# Side-chain choices in a minibinder against a Viridibacillus esterase

An arginine on a short loop, flanked by methionine and leucine, marked the binding site on an esterase from Viridibacillus. Its side chain offered both a positive tip for polar partners and a hydrocarbon stem for packing. A 63-residue minibinder with three helices was modelled against this surface. All structures and binding outcomes were computed predictions, and none was measured experimentally.

Target sequence: MSKKFETELPEDYAELKKEANYTSSWRDRLSAVNELSTCKHPKVIDLLKNRMENDTVYKVQEAAYKALIAFGENIEPPKVQKFDIIKGTDKILIRVKKSLPADHTFEDFAGKLERMRLDVYDAYEGHKGKEFKTWLEQKWTSLNK

Starting binder sequence: PAAELAAYRRRAEEYYDEMSNSEQYRFNKEFREFLNEYMEEFDEEFEKEIEEAVDLVFRGERR

Predicted structure:
């Protein structure tokens, strides 16, 4: 049996579009993608294709892909990007480390990164998942000031 | 780079919400690449301006 989809644009589409494009919150983007998955409308398909092709977080790409497949789109699954999800990340981490006192803790470093570049913090948290803090601490200990 | 940062903030305030999905993606990507490329050019006295720009553009704190 085919799934039946809404075909009219939701009244809250503008709010969902904003959420789907929040650069600093992959969780909000995922939520918006999931809410839009019930609506087979050309504008929603365009939004989902953009998330599937371009999102830094695989979970968001995968959710968009699954919705597009369910809509009957003929597309290939997104590839997992293993490294360099954001160009220039090491430069950012070095700059944040340099801005802190010599005796700062890892928690001071992680907190400052989150404050200054939430977009970078959020993307790697979504990408690395449970391994994010371990990965970030390893980077922190290996970086020169 | 300070002038470019201000230009990105102004464009986000005035135009971002009216952009298409692909335009918003491209704007965010270009702004991120600008920040990453020039992060070392912004000394400590501009760190608050960086935080405010990231909040404005990337956290959705737009007017």
């Amino acid at each position: 049996m085919s799934k039946k989809f809404e075909t009219e644009l939701p009244e809250d589409y503008a709010e969902l579009k904003k959420e789907a494009n929040y650069t600093s919150s992959w969780r909000d983007r995922l939520s918006a993608v999931n809410e839009l998955s019930t609506c087979k409308h050309p504008k929603v398909i365009d939004l989902l294709k953009n998330r599937m092709e371009n999102d830094t977080v695989y979970k968001v790409q995968e959710a968009a892909y699954k919705a597009l497949i369910a809509f009957g789109e003929n597309i290939e699954p997104p590839k997992v990007q293993k490294f360099d999800i954001i160009k220039g990340t090491d430069k950012i981490l070095i700059r944040v480390k340099k801005s802190l006192p010599a005796d700062h803790t890892f928690e001071d470093f992680a907190g400052k990164l989150e404050r200054m570049r939430l977009d970078v913090y959020d993307a790697y948290e979504g990408h690395k998942g449970k391994e994010f803090k371990t990965w970030l601490e390893q980077k922190w200990t290996s970086l020169n000031k | 780079p300070a002038a470019e940062l201000a230009a990105y903030r102004r464009r986000a305030e005035e135009y971002y919400d009216e952009m298409s999905n692909s335009e918003q993606y491209r704007f965010n990507k270009e702004f991120r690449e600008f920040l990453n490329e020039y992060m070392e050019e912004f000394d400590e006295e501009f760190e608050k301006e960086i935080e405010e720009a990231v909040d404005l553009v990337f956290r959705g704190e737009r007017r």

In the starting model, binder helix 2 ran from target N21 and L47 past the arginine, R117, to target I92 and R95. Helix 3 lay against target R115, M116 and L118 and the loop carrying T23 and S24. Each mutant was made from the running best, initially the starting binder.

Mutant 1. L35→Y versus the running best: predicted far worse. Binder L35, in helix 2, had packed against target R117, and the tyrosine mutant could not be placed reliably on the target. The space beside the arginine may have been too small for a rigid aromatic ring. Leucine was retained.

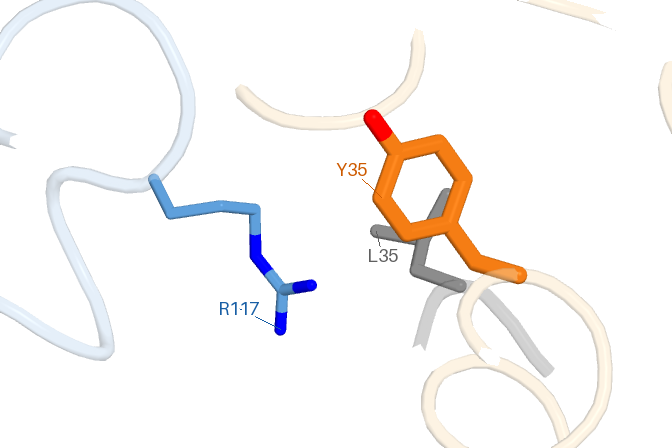
Binder L35→Y beside target R117, with the old side chain gray, the new one orange and target residues blue, as in all close-ups. The close-ups each come from a single predicted structure, whose polar contacts are dashed; some don't hold up in repeat predictions, and the text doesn't count them.

Mutant 2. Predicted affinity after N28→Y and E47→A stood far below that of the running best. Binder N28, in helix 2, had hydrogen-bonded to target T23. Binder E47, in helix 3, had packed against target R95 and M116 and formed salt bridges with R95 and K112. The mutant, lacking both the amide and the carboxylate, had no dependable binding mode. Either loss could have been responsible, and both mutations were discarded.

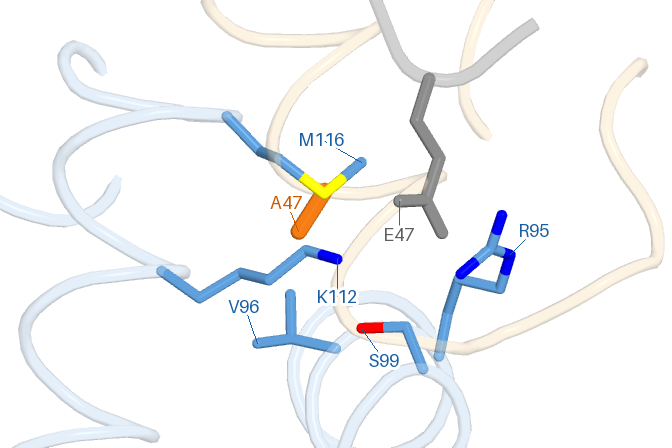
Binder E47→A near target R95, K112 and M116, with the mutant laid onto the earlier design's pose.

Mutant 3. D17→G with E51→G was predicted to disfavor complex formation strongly. Binder D17, in helix 1, had rested against target K18, and binder E51, in helix 3, against target R115 and M116. The glycines kept only a glancing contact, between position 51 and R115. Glycine also tends to destabilize helices, which may have added to the cost. A new salt bridge from binder R59 to target E114 did not rescue the pair.

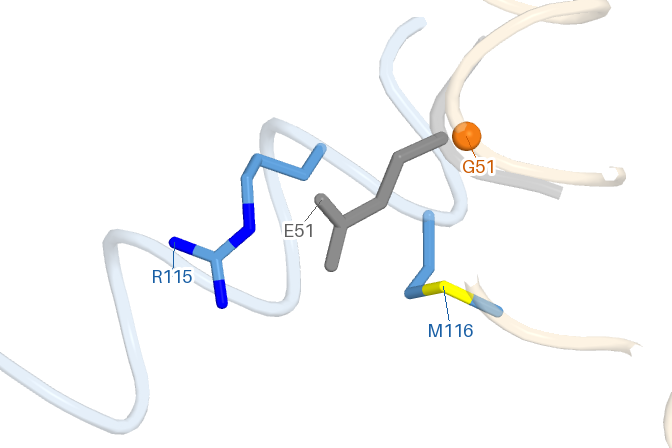
Binder E51→G beside target R115 and M116.

Mutant 4. N21→F with S22→H, against the running best: far worse by prediction. Binder N21, in helix 2, had hydrogen-bonded to target N21 and D46 and lain against L47. Phenylalanine met target K18 instead, while histidine lost the serine's faint contact with target N50. The binder shifted, gaining contacts along helix 3 but losing hydrogen bonds from its M19 and Q24 to target K17 and N21. The larger rings plausibly displaced this end of the helix, and neither was kept.

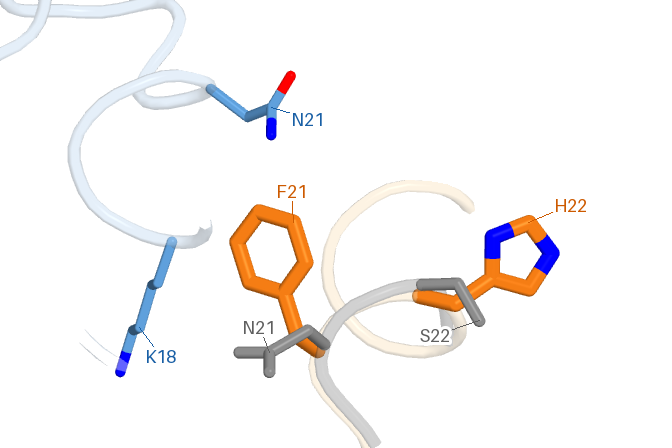
Binder N21→F and S22→H near target K18 and N21, with the old binder laid onto the new pose.

Mutant 5. Modelled affinity after R32→T fell below that of the running best. Binder R32, in helix 2, had formed a salt bridge with target D119 and packed against I86, although it lay near the like charge of target R117. Threonine removed that repulsion but offered only a hydrogen bond to D119, and contacts made by binder M19 and N21 also disappeared. The arginine's reach and charge pairing apparently outweighed its drawback, and it stayed.

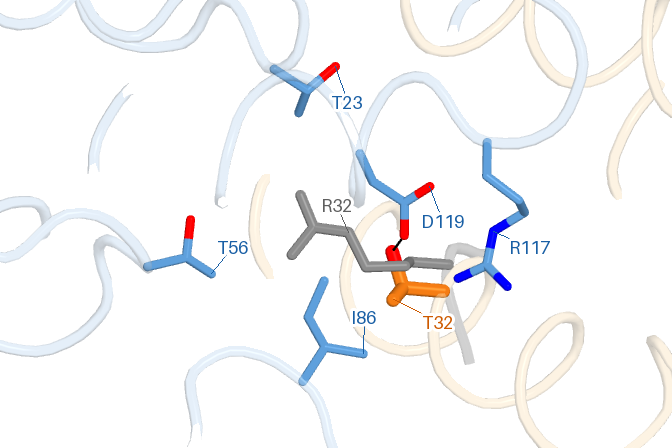
Binder R32→T among target I86, R117 and D119.

Mutant 6. N21→E with N36→R was expected to hinder complex formation severely. Binder N36, in helix 2, had hydrogen-bonded to target R117 and the K87 backbone and touched I92, while binder N21 had bonded to target N21 and D46. No trustworthy pose emerged. Glutamate near D46 and arginine near R117 could each have introduced charge repulsion, but their effects were inseparable. The starting binder remained the running best.

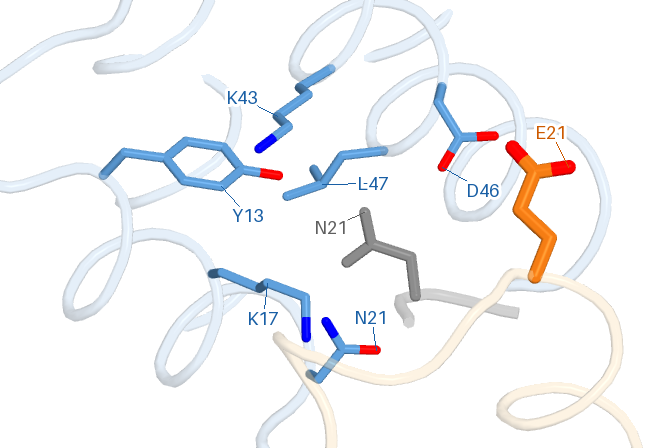
Binder N21→E near target N21, D46 and L47, with the mutant laid onto the earlier design's pose.

Mutant 7. N21→V with N36→D, compared with the running best: predicted better. Valine gave up the hydrogen bonds at binder position 21 and packed against target L47 and N50. Aspartate replaced the contacts of binder N36 with a salt bridge to target R117. Elsewhere, binder Y38 met target M116 and binder F42 settled against target R95 and S99, while binder E47 lost its bridge to R95. Compact packing and complementary charge may both have helped, and both mutations were carried forward.

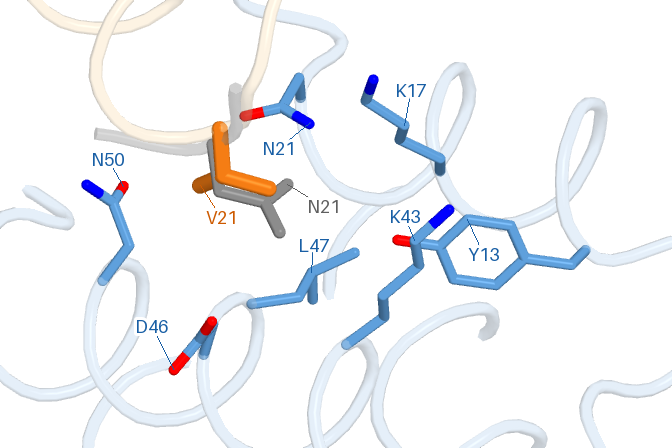
Binder N21→V among target N21, D46, L47 and N50.

Mutant 8. Computed affinity after R59→Y lay far below that of the running best. Binder R59, in helix 3, had packed against target S24 and L118 while pairing with E114. Tyrosine could supply packing surface but no positive charge, which may explain why the mutant found no convincing placement. Arginine was retained.

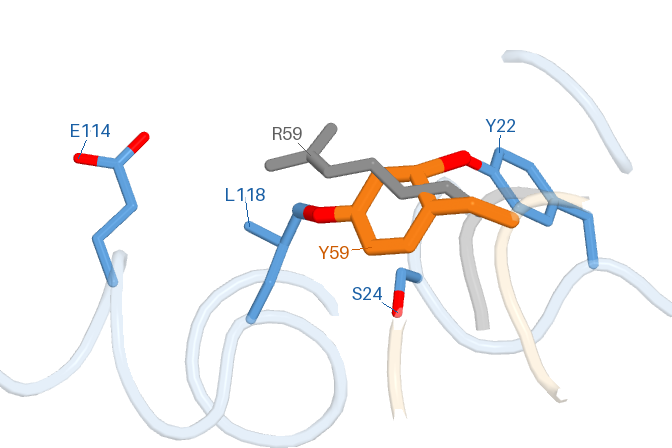
Binder R59→Y near target Y22, S24, E114 and L118.

Mutant 9. V54→W was predicted to work strongly against complex formation. Binder V54, in helix 3, had only grazed target R115, M116 and L118. Tryptophan reached target R117 and D119, but the binder moved, so that its L35 and M39 left R117 and its Y38 left M116. The indole seemed to act as a wedge, buying new contacts at the expense of established ones. It was discarded.

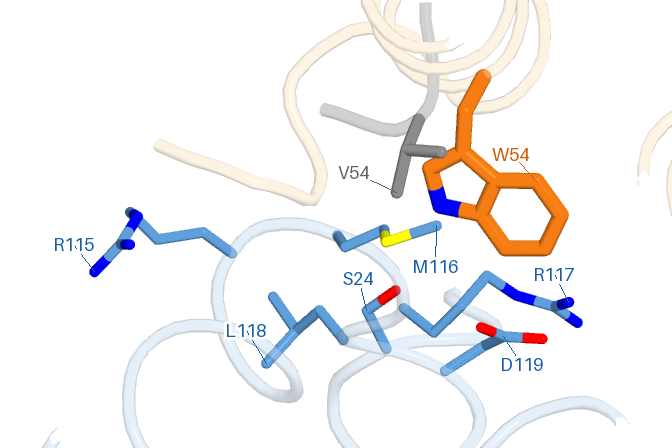
Binder V54→W beside target R115, M116, R117, L118 and D119.

Mutant 10. D36→Y with F42→Q, relative to the running best: computed to be far worse. Binder D36 had paired with target R117, and binder F42, in the loop after helix 2, had covered target R95 and S99. With that charge and the loop's ring both gone, the complex could not be modelled with confidence. Neither mutation could be blamed alone, and neither was kept.

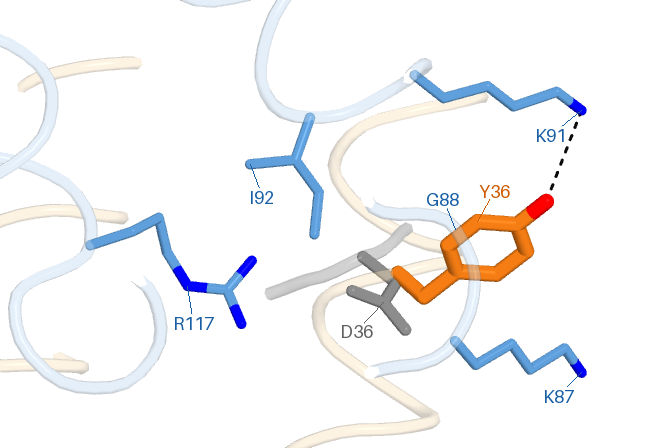
Binder D36→Y near target K87, K91, I92 and R117.

Mutant 11. Expected affinity after E51→S dropped far below that of the running best. Binder E51 had lain across target R115 and M116 and formed a salt bridge with R115. The serine mutant had no reliable pose and was set aside. Together with the earlier glycine mutant, it suggested that this position needed length, negative charge or both.

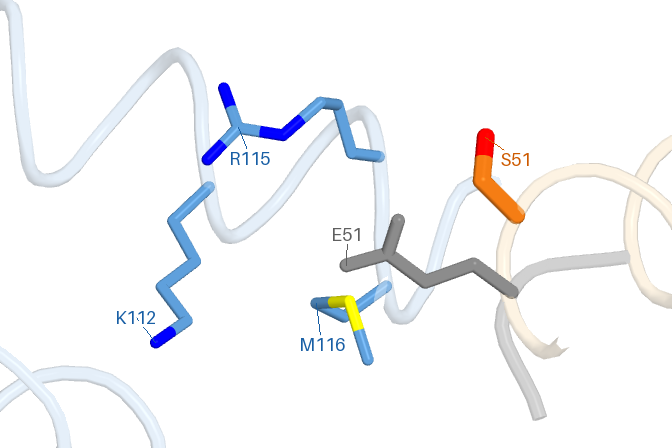
Binder E51→S beside target K112, R115 and M116.

Mutant 12. E40→M with R59→V strongly disfavored complex formation in the prediction. In helix 2, methionine exchanged a salt bridge to target K91 for packing against K91 and R95. Valine lost the bridge to target E114 and only brushed Y22, S24 and L118. Binder Y38 and F58 also lost contact with target M116 and L118, respectively. Nonpolar surface appeared a poor substitute for the charged groups, and the pair was dropped.

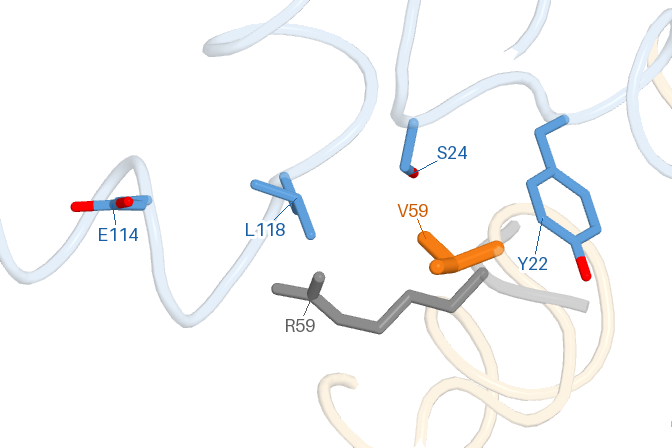
Binder R59→V near target Y22, S24, E114 and L118.

Mutant 13. E47→W versus the running best: predicted worse. Binder E47 had formed a salt bridge with target K112, whereas tryptophan spread over target S99, K112 and M116. Binder Y38 and F42 lost their packing, although binder E40 gained a bridge to target R95. The ring may have crowded out its neighbors as well as removing a useful charge, and it was not adopted.

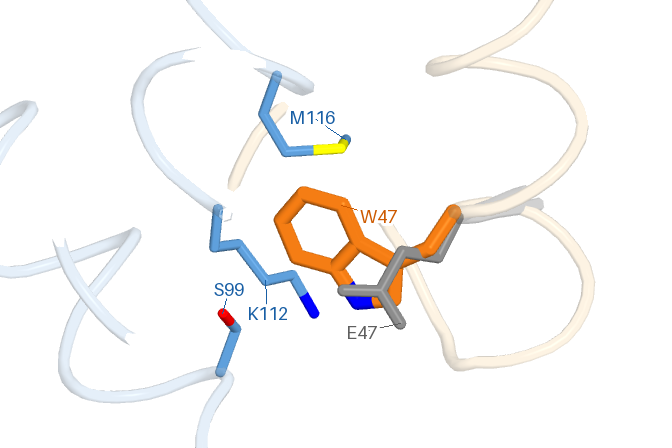
Binder E47→W beside target S99, K112 and M116.

Mutant 14. Predicted affinity after F58→D stood far beneath that of the running best. Binder F58, in helix 3, had packed against target T23, L118 and D119 while its backbone hydrogen-bonded to that of T23 and S24. The mutant had no well-defined placement. Aspartate removed the broad ring and would have put negative charge near D119, both plausible costs. Phenylalanine stayed.

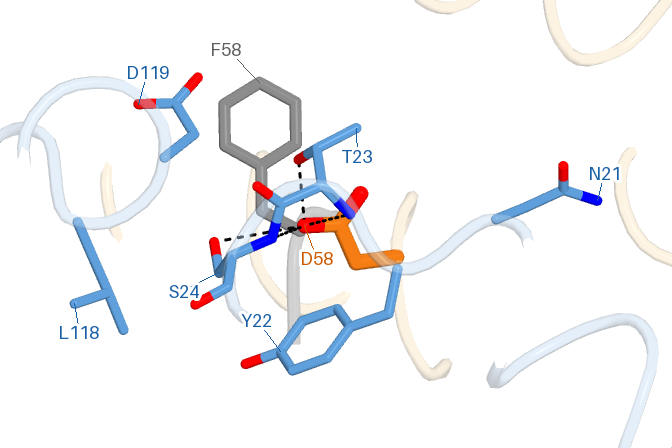
Binder F58→D among target T23, S24, L118 and D119.

Mutant 15. P1→M with Y16→F was predicted to favor complex formation. The binder's first residue made no lasting target contact in either form, and position 16, in helix 1, only skimmed target N21 with or without its hydroxyl. Binder Q24 gained packing against target N21, but the contacts did not clearly explain the result. Both mutations entered the running best.

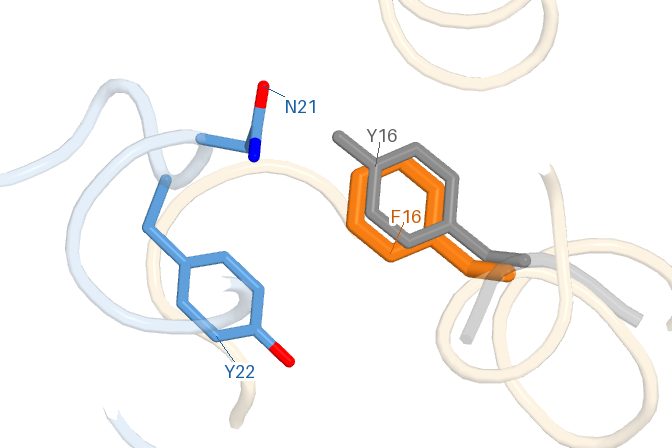
Binder Y16→F near target N21 and Y22.

Mutant 16. Modelled affinity after M39→F and E40→D was below that of the running best. Binder M39, in helix 2, had packed against target R95 and R117, and phenylalanine added I92, V96 and M116. Aspartate paired with target K91, whereas binder E40 had no persistent contact in this running best. However, binder F58 lost its backbone hydrogen bond to target S24. The added local contacts may have strained the fit elsewhere, and the pair was discarded.

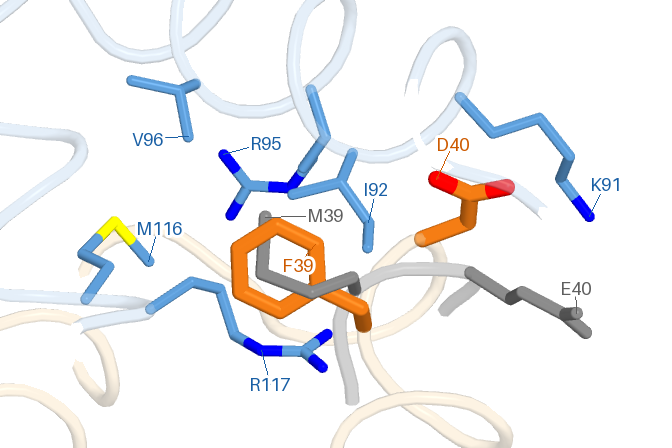
Binder M39→F and E40→D among target K91, I92, R95, V96, M116 and R117.

Mutant 17. S22→Y with M39→V was expected to disfavor complex formation. Tyrosine, like serine, scarcely reached target N50. Valine packed against target I92 and R95 but lacked the methionine's contact with R117 and its backbone hydrogen bond to R95. Binder F58 again lost its bond to target S24. Reduced reach at position 39 was a plausible cause, though it was not tested alone. Neither mutation was kept.

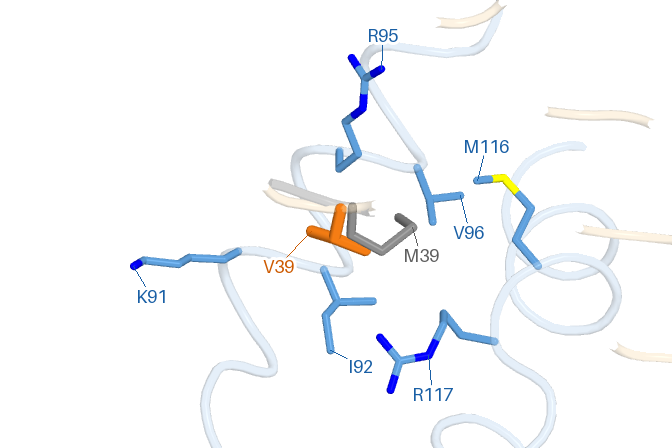
Binder M39→V near target I92, R95, M116 and R117.

Mutant 18. E47→D against the running best: predicted better. Aspartate preserved the salt bridge to target K112, added another to R95 and packed against K112 and M116. Nearby, binder M39 regained target M116, binder F42 moved from target S99 and M116 to K98, and binder D43 replaced M39 as the backbone hydrogen-bond partner of R95. The shorter acid apparently sat better between the basic residues, and it was carried forward.

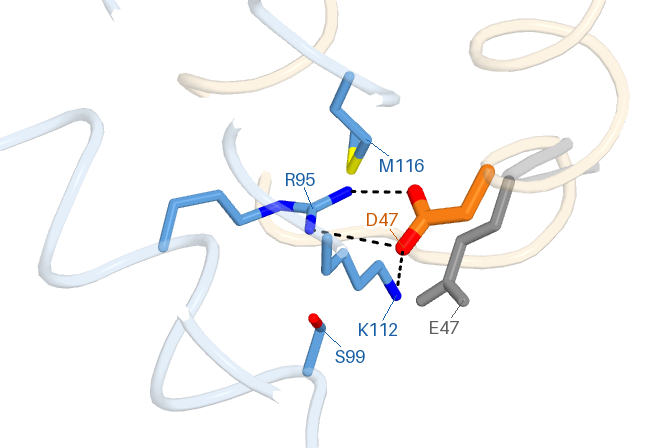
Binder E47→D among target R95, S99, K112 and M116.

Mutant 19. Computed affinity after V21→N stood far below that of the running best. Binder V21 had packed against target L47 and N50. The restored asparagine lay against target K17 without recovering its original hydrogen bonds, and binder Y38, F42 and R59 each lost some packing. This reversion isolated position 21 and supported valine in this background, probably for its compact nonpolar surface. Valine was retained.

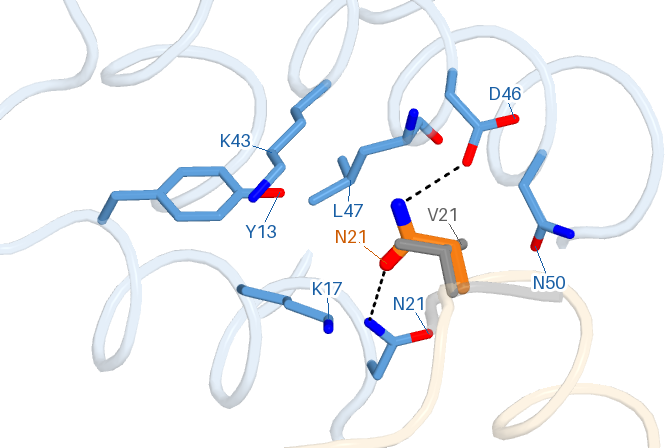
Binder V21→N near target K17, L47 and N50.

The best design overall was mutant 18, which carried P1→M, Y16→F, N21→V, N36→D and E47→D. It was predicted to bind far better than the starting binder, and its interface was modelled with confidence.

Final binder sequence: MAAELAAYRRRAEEYFDEMSVSEQYRFNKEFREFLDEYMEEFDEEFDKEIEEAVDLVFRGERR

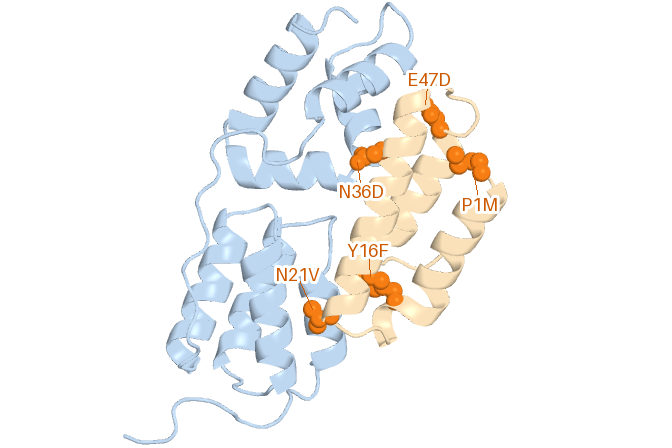
The whole final complex, with the target pale blue, the binder pale orange and side chains that differ from the start as orange spheres.

The predictions favored a binder that met the target's basic residues with well-placed acids: aspartate at 47 for target R95 and K112, glutamate at 51 for R115, and aspartate at 36 for R117, although the last was never tested alone. They also favored binder arginines at 32 and 59, facing target D119 and E114.

For packing, they favored valine at binder position 21 against target L47 and N50, leucine at 35 and methionine at 39 along R117, a small side chain at 54 beside M116, and phenylalanine at 58 against T23 and L118. Binder M39, E40 and F42 were supported only by paired mutations. The changes to avoid were removing paired charges, replacing the ring at 58 with an acid, and adding aromatic bulk at 35, 47, 54 or 59, even where it offered new contacts.